Interviewer: The target is an acid-resistant protein from Pseudomonadota, possibly just one domain: MSLHLERVLLLAKVPLFAYLRTDQLSRLAPLLEPVAWAKGERVFDKGDMGLELYILTSGHIGISVDADPTCQIFINELWAGDCLGEMALIDNEPRSATAHALEDTQALALEKDRLHGLLMSYPELGIGMLRALSQRLRAMTPKLAKNVK

The starting binder is an antibody Fv: VH: EVQLQESGPSLVKPSQTLSLTCSVTGDSKSSNEWSWIRKFPGNKLEYMGYISYSGSTYYHPSLKSRISITRDTSKNQYYLQLNSVTTEDTATYYCASKRLYVWGAGTTVTVSS VL: DIVLTQSPATLSVTPGDSVSLSCRASQSVSELLHWYQQKSHESPRLLIKYISESMSGIPSRFSGSGSGTDFTLSINSVETEDFGMYFCQQLLKQPWTFGGGTKLEIK

Co-folded model of the target and the binder:
Amino acid sequence: MSLHLERVLLLAKVPLFAYLRTDQLSRLAPLLEPVAWAKGERVFDKGDMGLELYILTSGHIGISVDADPTCQIFINELWAGDCLGEMALIDNEPRSATAHALEDTQALALEKDRLHGLLMSYPELGIGMLRALSQRLRAMTPKLAKNVK
Amino acid sequence: EVQLQESGPSLVKPSQTLSLTCSVTGDSKSSNEWSWIRKFPGNKLEYMGYISYSGSTYYHPSLKSRISITRDTSKNQYYLQLNSVTTEDTATYYCASKRLYVWGAGTTVTVSS
Amino acid sequence: DIVLTQSPATLSVTPGDSVSLSCRASQSVSELLHWYQQKSHESPRLLIKYISESMSGIPSRFSGSGSGTDFTLSINSVETEDFGMYFCQQLLKQPWTFGGGTKLEIK
């Protein structure tokens, strides 16, 4: 399997990109940059500027809301195929949690500014992303109503 | 277009503390995460560590007992402190963006009596 | 630490020659390998990222190749402005490490 095709398949698993066609995902694939962290390394801290999403390709990441590294209560754990920091591509909010590499970890990074530059050239990609957000919102509506009528 | 400039003394005596400043100007869209690297005589490069936006640090294990990277975000300045220097710390010191895409001009520090 | 071994240490050539610079890693570094150029009295400049991706503004005569542990920087038809030091760097595992460099000099 080619490196490009592998990246297209990983991008298709990102919820924000779930409604993009294969040709659209192929335009995103060259924007991905490999990154790596050793076991114990901090991926990012709560309060850091959120400028990238990561798609894990190997390893294991723990998510905590406590900025103190000696208080390691993880609210979530992520493995290969999981996506970290998706909201950073959309908003200007700081990271809401701290991420640690729990073992040697590799990922593909997608930088916000590179995605935004591509969207300016191919705005139809943005329509697909809006569809993903619309479906996420629809999935939340039954929880708010509590009852089927 | 981020610009980086190192400053500090060019001569430091053995056993003293080496203190350098990295001044950052230009586009404020960067993550404000900065690395320090040094080049020894003989062209050997060594990655020393970084400081993140929130102030968390990574240090090279061989330097961990002597190194400190700090900052003053109001001045957009980042500081390297290396304690108990020897002649083996003589090098050109660079600051750079965390992934080393952009480098400062470098400042040469000699450790000598 | 991951050791990067560059060879040759010095490469003496005439402008117009085509050359290859080698970088060998002590263990696989995946695709996390960069090439830097440093000319006299200048700071290092990133030429090639992730084995083969040229940075903006880098002449097409520079290309990178390789995989795993063996990597090559190729310069087709060396120009006088190309003389200087060339370093490889791995970004797979901290501490990040550099090769010892290859000096490209005029014959």
């Amino acid at each position: 399997m080619s490196l490009h095709l592998e990246r297209v398949l990983l991008l298709a698993k990102v919820p924000l990109f779930a409604y993009l066609r294969t040709d659209q995902l192929s335009r995103l694939a060259p924007l991905l940059e490999p990154v790596a962290w050793a076991k114990g390394e901090r991926v990012f801290d709560k309060g850091d500027m959120g400028l990238e999403l990561y798609i894990l390709t190997s390893g294991h990441i723990g998510i905590s809301v406590d900025a103190d590294p000696t208080c390691q209560i993880f609210i979530n754990e992520l493995w290969a195929g999981d996506c970290l920091g998706e909201m950073a591509l959309i908003d200007n909010e700081p990271r809401s949690a701290t991420a640690h590499a729990l073992e040697d970890t590799q990922a593909l990074a997608l930088e916000k500014d590179r995605l935004h530059g591509l969207l300016m050239s191919y705005p139809e990609l943005g329509i697909g992303m809006l569809r993903a957000l619309s479906q996420r919102l629809r999935a939340m509506t039954p929880k708010l109503a509590k009852n089927v009528k | 277009e981020v610009q980086l400039q190192e400053s500090g003394p060019s001569l430091v005596k053995p056993s003293q503390t080496l203190s350098l400043t990295c001044s950052v100007t230009g586009d404020s869209k960067s993550s404000n995460e900065w690395s320090w690297i040094r080049k020894f005589p003989g062209n050997k490069l060594e990655y020393m560590g970084y400081i993140s936006y929130s102030g968390s640090t990574y240090y090279h294990p061989s330097l961990k007992s002597r190194i400190s990277i700090t900052r003053d975000t109001s001045k957009n300045q980042y500081y390297l402190q290396l304690n108990s220097v020897t002649t083996e710390d003589t090098a050109t010191y660079y600051c750079a963006s965390k992934r080393l895409y952009v480098w400062g001009a470098g400042t040469t520090v000699t450790v000598s009596s | 630490d991951i050791v990067l071994t560059q060879s040759p240490a010095t490469l003496s050539v005439t402008p117009g020659d085509s050359v290859s610079l080698s970088c060998r890693a002590s263990q696989s570094v995946s695709e996390l390998l960069h090439w830097y150029q440093q000319k006299s009295h200048e700071s290092p400049r990133l030429l090639i990222k992730y084995i083969s991706e040229s940075m903006s503004g880098i002449p097409s005569r520079f290309s990178g190749s390789g995989s795993g542990t063996d990597f090559t920087l190729s310069i087709n038809s060396v120009e006088t402005e190309d003389f200087g030091m060339y370093f490889c760097q791995q970004l797979l595992k901290q501490p990040w490490t550099f090769g010892g460099g290859t000096k490209l000099e005029i014959k």

How does it sit?

Designer: Every structure and binding outcome here is computed, not measured. I number each chain sequentially, marking heavy-chain residues H: and light-chain residues L:, with target residues unprefixed. CDR-H2 meets an acidic loop at Asp45 and Asp48, while CDR-H3 reaches Glu33 and Glu52. The light chain covers the strand from Glu33 to Ala36 and forms salt bridges with Arg7, Glu33 and Asp104.

Interviewer: What does H:Ser54Arg do in CDR-H2?

Designer: It is predicted to destabilize the complex severely. Serine sits against Asp48, hydrogen bonding through both backbone and side chain. Arginine has no reliably modelled position. Its charge complements the loop, but it may be too large. The starting design remains the baseline.

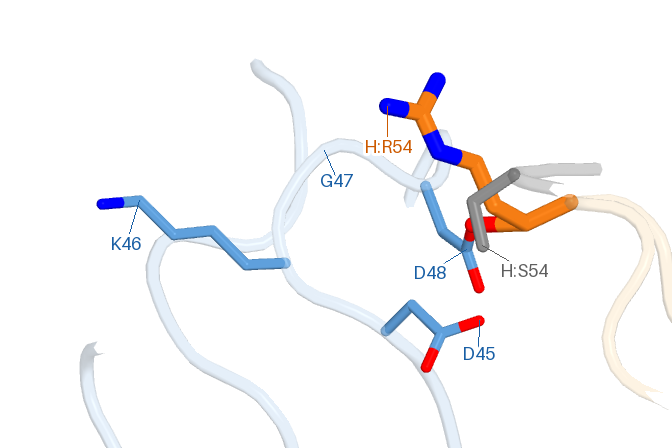
H:Ser54Arg beside target residues Asp45 to Asp48, with the old side chain gray, the new one orange and the target's residues blue. In every panel, a dashed line is a polar contact in that particular model; the discussion ignores those that don't recur across predictions.

Interviewer: And H:Glu33Tyr in CDR-H1?

Designer: This variant is expected to be a stronger binder and becomes the baseline. Glutamate places a negative charge near Asp48. Tyrosine probably relieves that repulsion, and it hydrogen bonds to the Val43 backbone. H:Lys29 and H:Asn32 also engage Met49, although H:Tyr53 leaves Asp48 and H:Asp27 approaches the similarly charged Asp113.

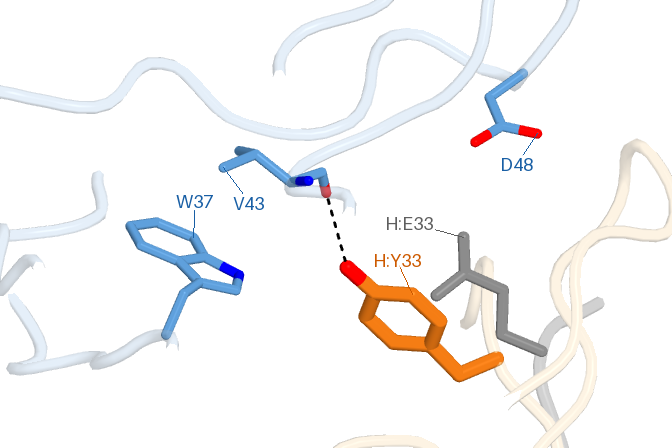
H:Glu33Tyr with target residues Trp37, Val43 and Asp48.

Interviewer: What about H:Ser52Lys in CDR-H2?

Designer: The edit is predicted to stabilize the complex, so it carries forward. Serine only grazes Asp45 and Asp48. Lysine forms a salt bridge with Asp45, rests against Asp48 and hydrogen bonds to the backbone of Arg42 and Val43. Its reach and charge seem to suit this loop, even though H:Asn32 and H:Tyr33 lose their hydrogen bonds.

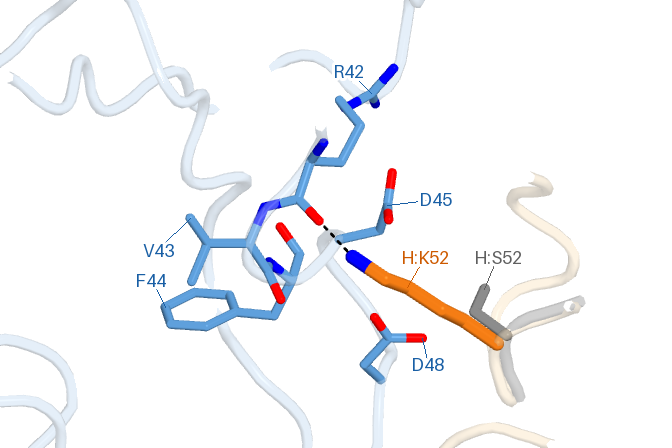
H:Ser52Lys with target residues Arg42 to Asp45 and Asp48.

Interviewer: How does L:Glu31Leu fare in CDR-L1?

Designer: Predicted stability is about the same, and the baseline stands. Leucine keeps glutamate's contacts with Leu3 and Pro34 but gives up the Arg7 salt bridge. Either that bridge contributes little or the more hydrophobic side chain compensates.

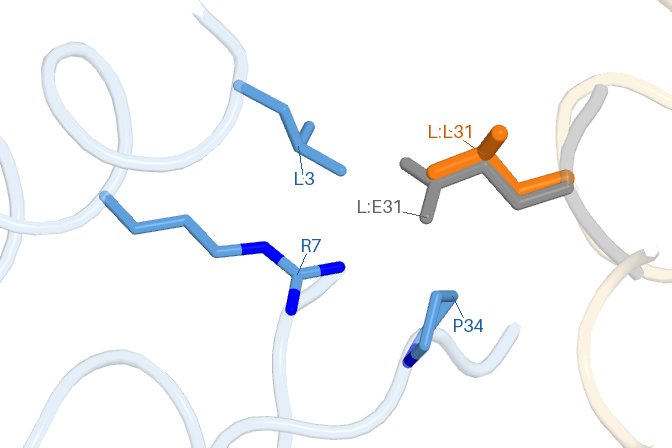
L:Glu31Leu with target residues Leu3, Arg7 and Pro34.

Interviewer: And H:Ser31Lys in CDR-H1?

Designer: A weaker binder is expected, so it is dropped. Serine brushes Met49 and Leu51, whereas lysine lies against Leu51 and pairs with Asp113. Meanwhile H:Asn32 loses its contact with Met49, which may cost more than the new salt bridge supplies.

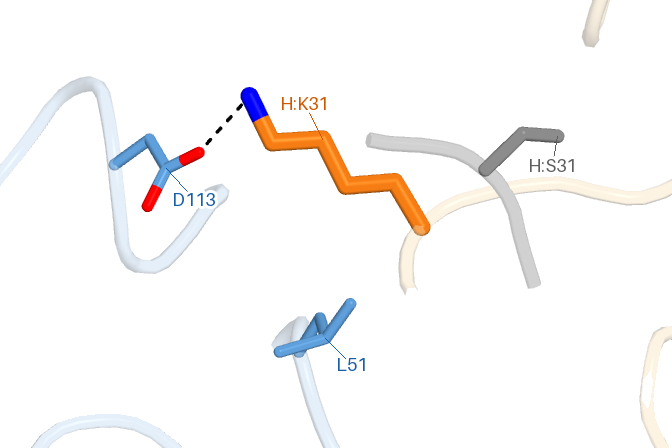
H:Ser31Lys with target residues Leu51 and Asp113.

Interviewer: What happens with L:Leu32Phe in CDR-L1?

Designer: It is expected to bind about as well as the baseline, and leucine stays. Leucine covers Pro34 and Val35, and the ring extends that to Ala36 and Gln106. The extra coverage brings no evident benefit.

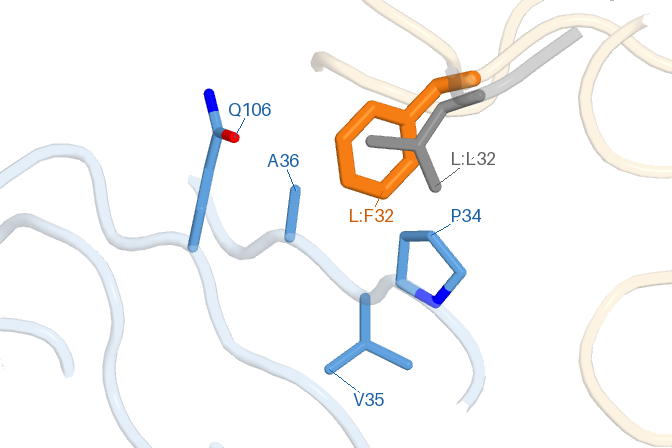
L:Leu32Phe with target residues Pro34 to Ala36 and Gln106.

Interviewer: What of H:Ser54Ala/H:Tyr101Lys, in CDR-H2 and CDR-H3?

Designer: Together they are predicted to stabilize the complex, and both enter the baseline. Alanine loses serine's side-chain hydrogen bond to Asp48, keeps the backbone one and nestles against Gly47 and Asp48. Tyrosine's hydrogen bond and packing with Glu33 disappear, and lysine finds no lasting partner. H:Asn32 regains its bond to the Met49 backbone, while H:Lys52 loses its bridge to Asp45. A snug methyl group or added positive charge near an acidic surface could help, but neither edit can take the credit alone.

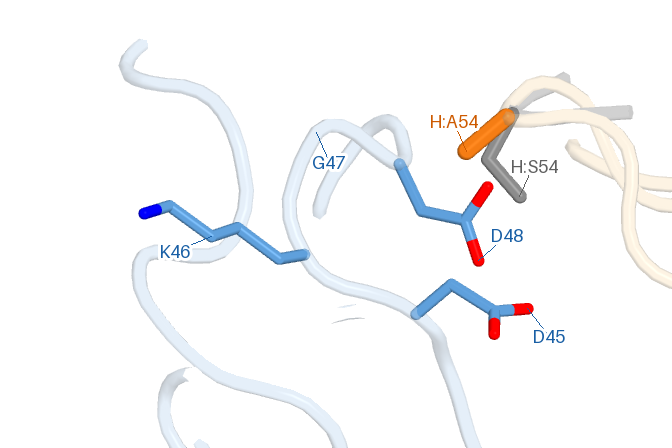
H:Ser54Ala with target residues Asp45 to Asp48.

Interviewer: How about H:Tyr53Leu/L:Tyr50Phe, in CDR-H2 and CDR-L2?

Designer: This variant is expected to be a weaker binder, and neither edit is kept. H:Tyr53 lies across Asp48 and Met49 in the baseline, but leucine reaches only Met49. Phenylalanine preserves the packing of L:Tyr50 against Glu33 and Pro34 but, lacking a hydroxyl, cannot bond to the Pro34 backbone. Either loss could matter.

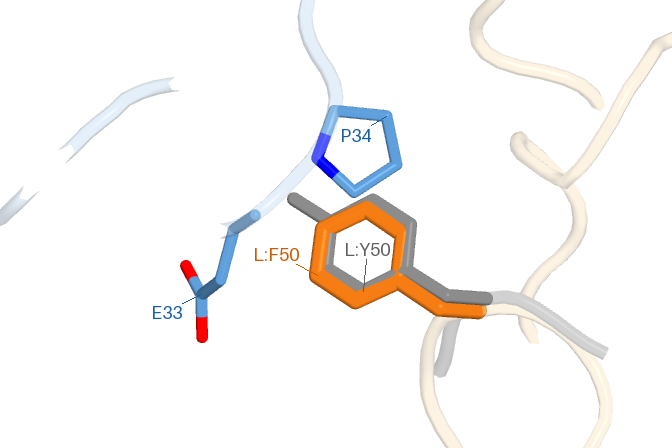
L:Tyr50Phe with target residues Glu33 and Pro34.

Interviewer: And H:Ser56Lys/L:Leu92Phe, in CDR-H2 and CDR-L3?

Designer: The pair is predicted to destabilize the complex and is set aside. Serine hydrogen bonds to Asp45, while lysine merely leans on it and brings positive charge near Arg42. Phenylalanine adds Ala36 to leucine's contact with Gln106. The H:Tyr50 bond to Glu41 and the L:Lys93 bridge to Asp104 both go. Those losses may outweigh a restored bridge from H:Lys52 to Asp45 and a new bond from L:Ser30 to Gln106, but I cannot separate the edits.

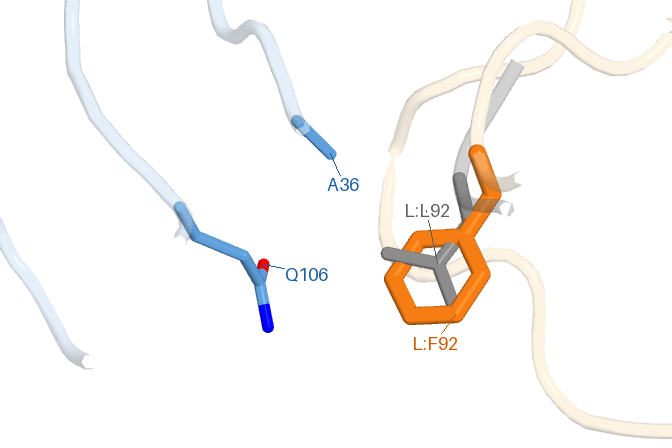
L:Leu92Phe with target residues Ala36 and Gln106.

Interviewer: What does H:Tyr53Arg do?

Designer: It gives what is expected to be a weaker binder, so tyrosine stays. Arginine hardly meets Asp48 or Met49, and H:Asn32 loses both its packing and its hydrogen bond with Met49. The flat ring apparently supports this patch in a way a flexible, charged side chain does not.

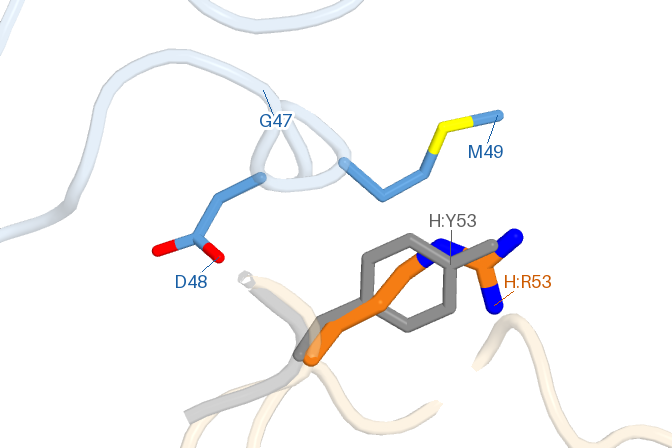
H:Tyr53Arg with target residues Gly47 to Met49.

Interviewer: And L:Tyr50Leu?

Designer: The complex is predicted to be about equally stable, leaving the baseline in place. Leucine still covers Glu33 and Pro34, without the backbone hydrogen bond. L:Glu53 gains a salt bridge with Arg114, while H:Arg99 loses one with Glu33. The hydroxyl looks dispensable, which hints that H:Tyr53Leu is the costlier edit in the earlier pair.

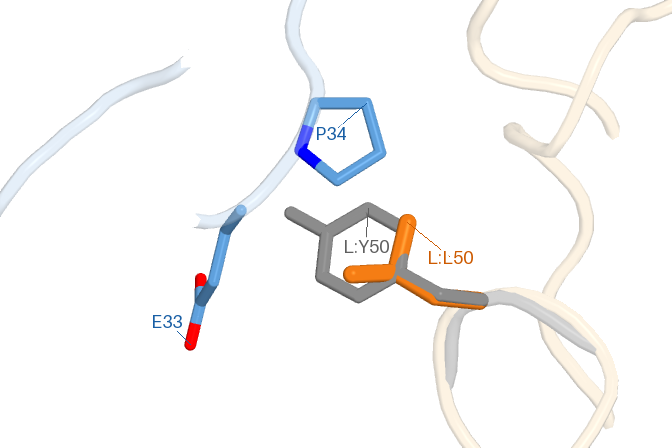
L:Tyr50Leu with target residues Glu33 and Pro34.

Interviewer: What if both serines return, with H:Lys52Ser/H:Ala54Ser?

Designer: That is predicted to destabilize the complex, so lysine and alanine remain. H:Ser52 skims Asp45 and Asp48, forfeiting lysine's bonds to the Arg42 and Val43 backbone. H:Ser54 recovers its side-chain bond to Asp48 but leaves Gly47, and H:Tyr33 bonds to Val43 again. Losing the lysine plausibly matters, given its earlier effect alone, though this variant does not isolate it.

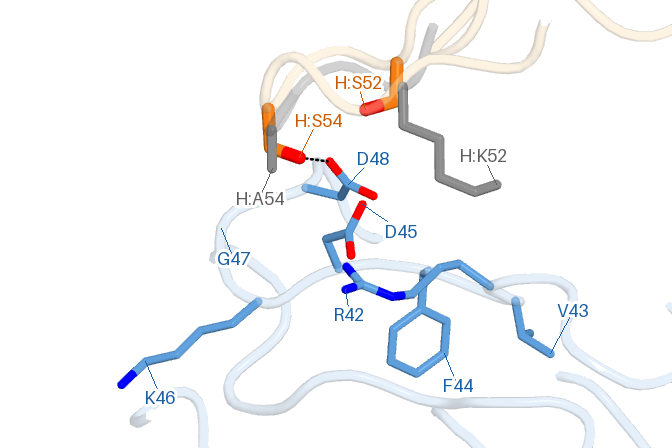
H:Lys52Ser/H:Ala54Ser with target residues Arg42 to Asp48.

Interviewer: How does L:Leu32Trp fare?

Designer: A much weaker binder is expected, and the edit is discarded. Tryptophan retains leucine's contacts with Pro34 and Val35, reaches Gln106 and hydrogen bonds to the Pro34 backbone. L:Glu53 gains a bridge to Arg114, while L:Lys93 loses its bridge to Asp104. These contacts do not explain so large a drop. Since phenylalanine is tolerated, the double ring may exceed the available room.

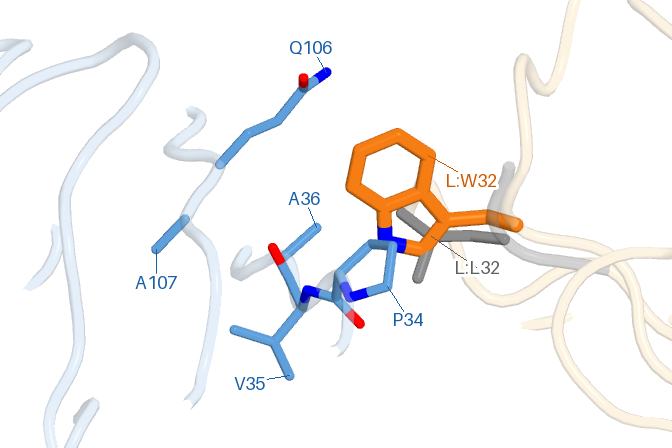
L:Leu32Trp with target residues Pro34 to Ala36, Gln106 and Ala107.

Interviewer: And H:Asn32Ser/H:Tyr53Lys, in CDR-H1 and CDR-H2?

Designer: They are predicted to destabilize the complex greatly, and the baseline holds. Asparagine bonds to the Met49 backbone and rests on Met49 and Leu51, but serine only grazes Leu51. Lysine trades tyrosine's coverage of Asp48 and Met49 for a glancing contact with Asp48. The binder shifts, and H:Lys29 also leaves Met49. Losing the hold on that residue is a likely cause, though each edit's share is unknown.

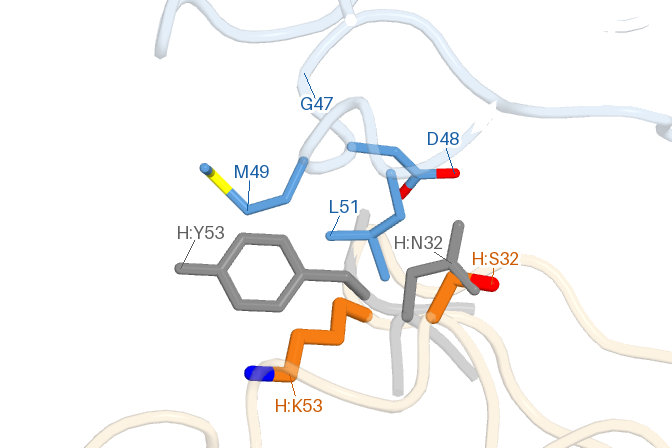
H:Asn32Ser/H:Tyr53Lys with target residues Gly47 to Met49 and Leu51.

Interviewer: What about L:Lys49Arg in the framework?

Designer: Predicted stability is essentially unchanged, and lysine stays. Both side chains form a salt bridge with Glu33 and sit near the positive Arg114, so the balance of attraction and repulsion probably persists.

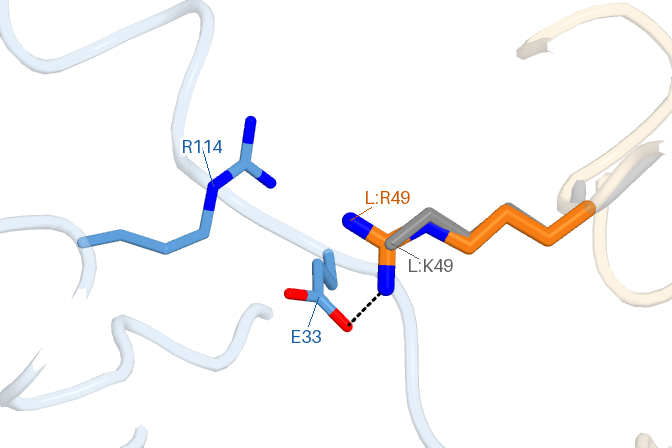
L:Lys49Arg with target residues Glu33 and Arg114.

Interviewer: Which design comes out best overall?

Designer: The one carrying H:Glu33Tyr/H:Ser52Lys/H:Ser54Ala/H:Tyr101Lys. It is expected to be a much stronger binder than the starting design, and its interface is modelled with confidence.

Its sequence is: VH: EVQLQESGPSLVKPSQTLSLTCSVTGDSKSSNYWSWIRKFPGNKLEYMGYIKYAGSTYYHPSLKSRISITRDTSKNQYYLQLNSVTTEDTATYYCASKRLKVWGAGTTVTVSS VL: DIVLTQSPATLSVTPGDSVSLSCRASQSVSELLHWYQQKSHESPRLLIKYISESMSGIPSRFSGSGSGTDFTLSINSVETEDFGMYFCQQLLKQPWTFGGGTKLEIK

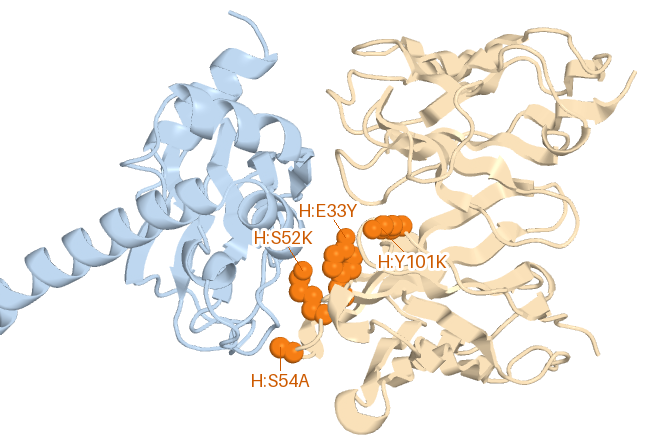
The whole final complex, with the target pale blue, the binder pale orange and side chains that differ from the start as orange spheres.

Interviewer: So what does this target want from a binder?

Designer: The predictions favor a close fit along the loop from Glu41 to Met49. That means neutral tyrosine rather than glutamate at H:33, lysine at H:52 reaching the target backbone, a small residue at H:54, and H:Asn32 and H:Tyr53 holding Met49. H:Tyr50 and H:Ser56 add hydrogen bonds to Glu41 and Asp45.

Positive side chains meet the other acidic sites. H:Lys98 and H:Arg99 pair with Glu52 and Glu111, H:Arg99 and L:Lys49 with Glu33, and L:Lys93 with Asp104, although no variant tests removing those charges. Around Pro34, the predictions favor hydrophobic coverage, accepting leucine or phenylalanine at L:32 and tyrosine or leucine at L:50.

They disfavor tryptophan at L:32, arginine at H:53 or H:54, and lysine at H:31. Even on this acidic surface, added positive charge seems useful only where it fits and leaves the hold on Met49 intact.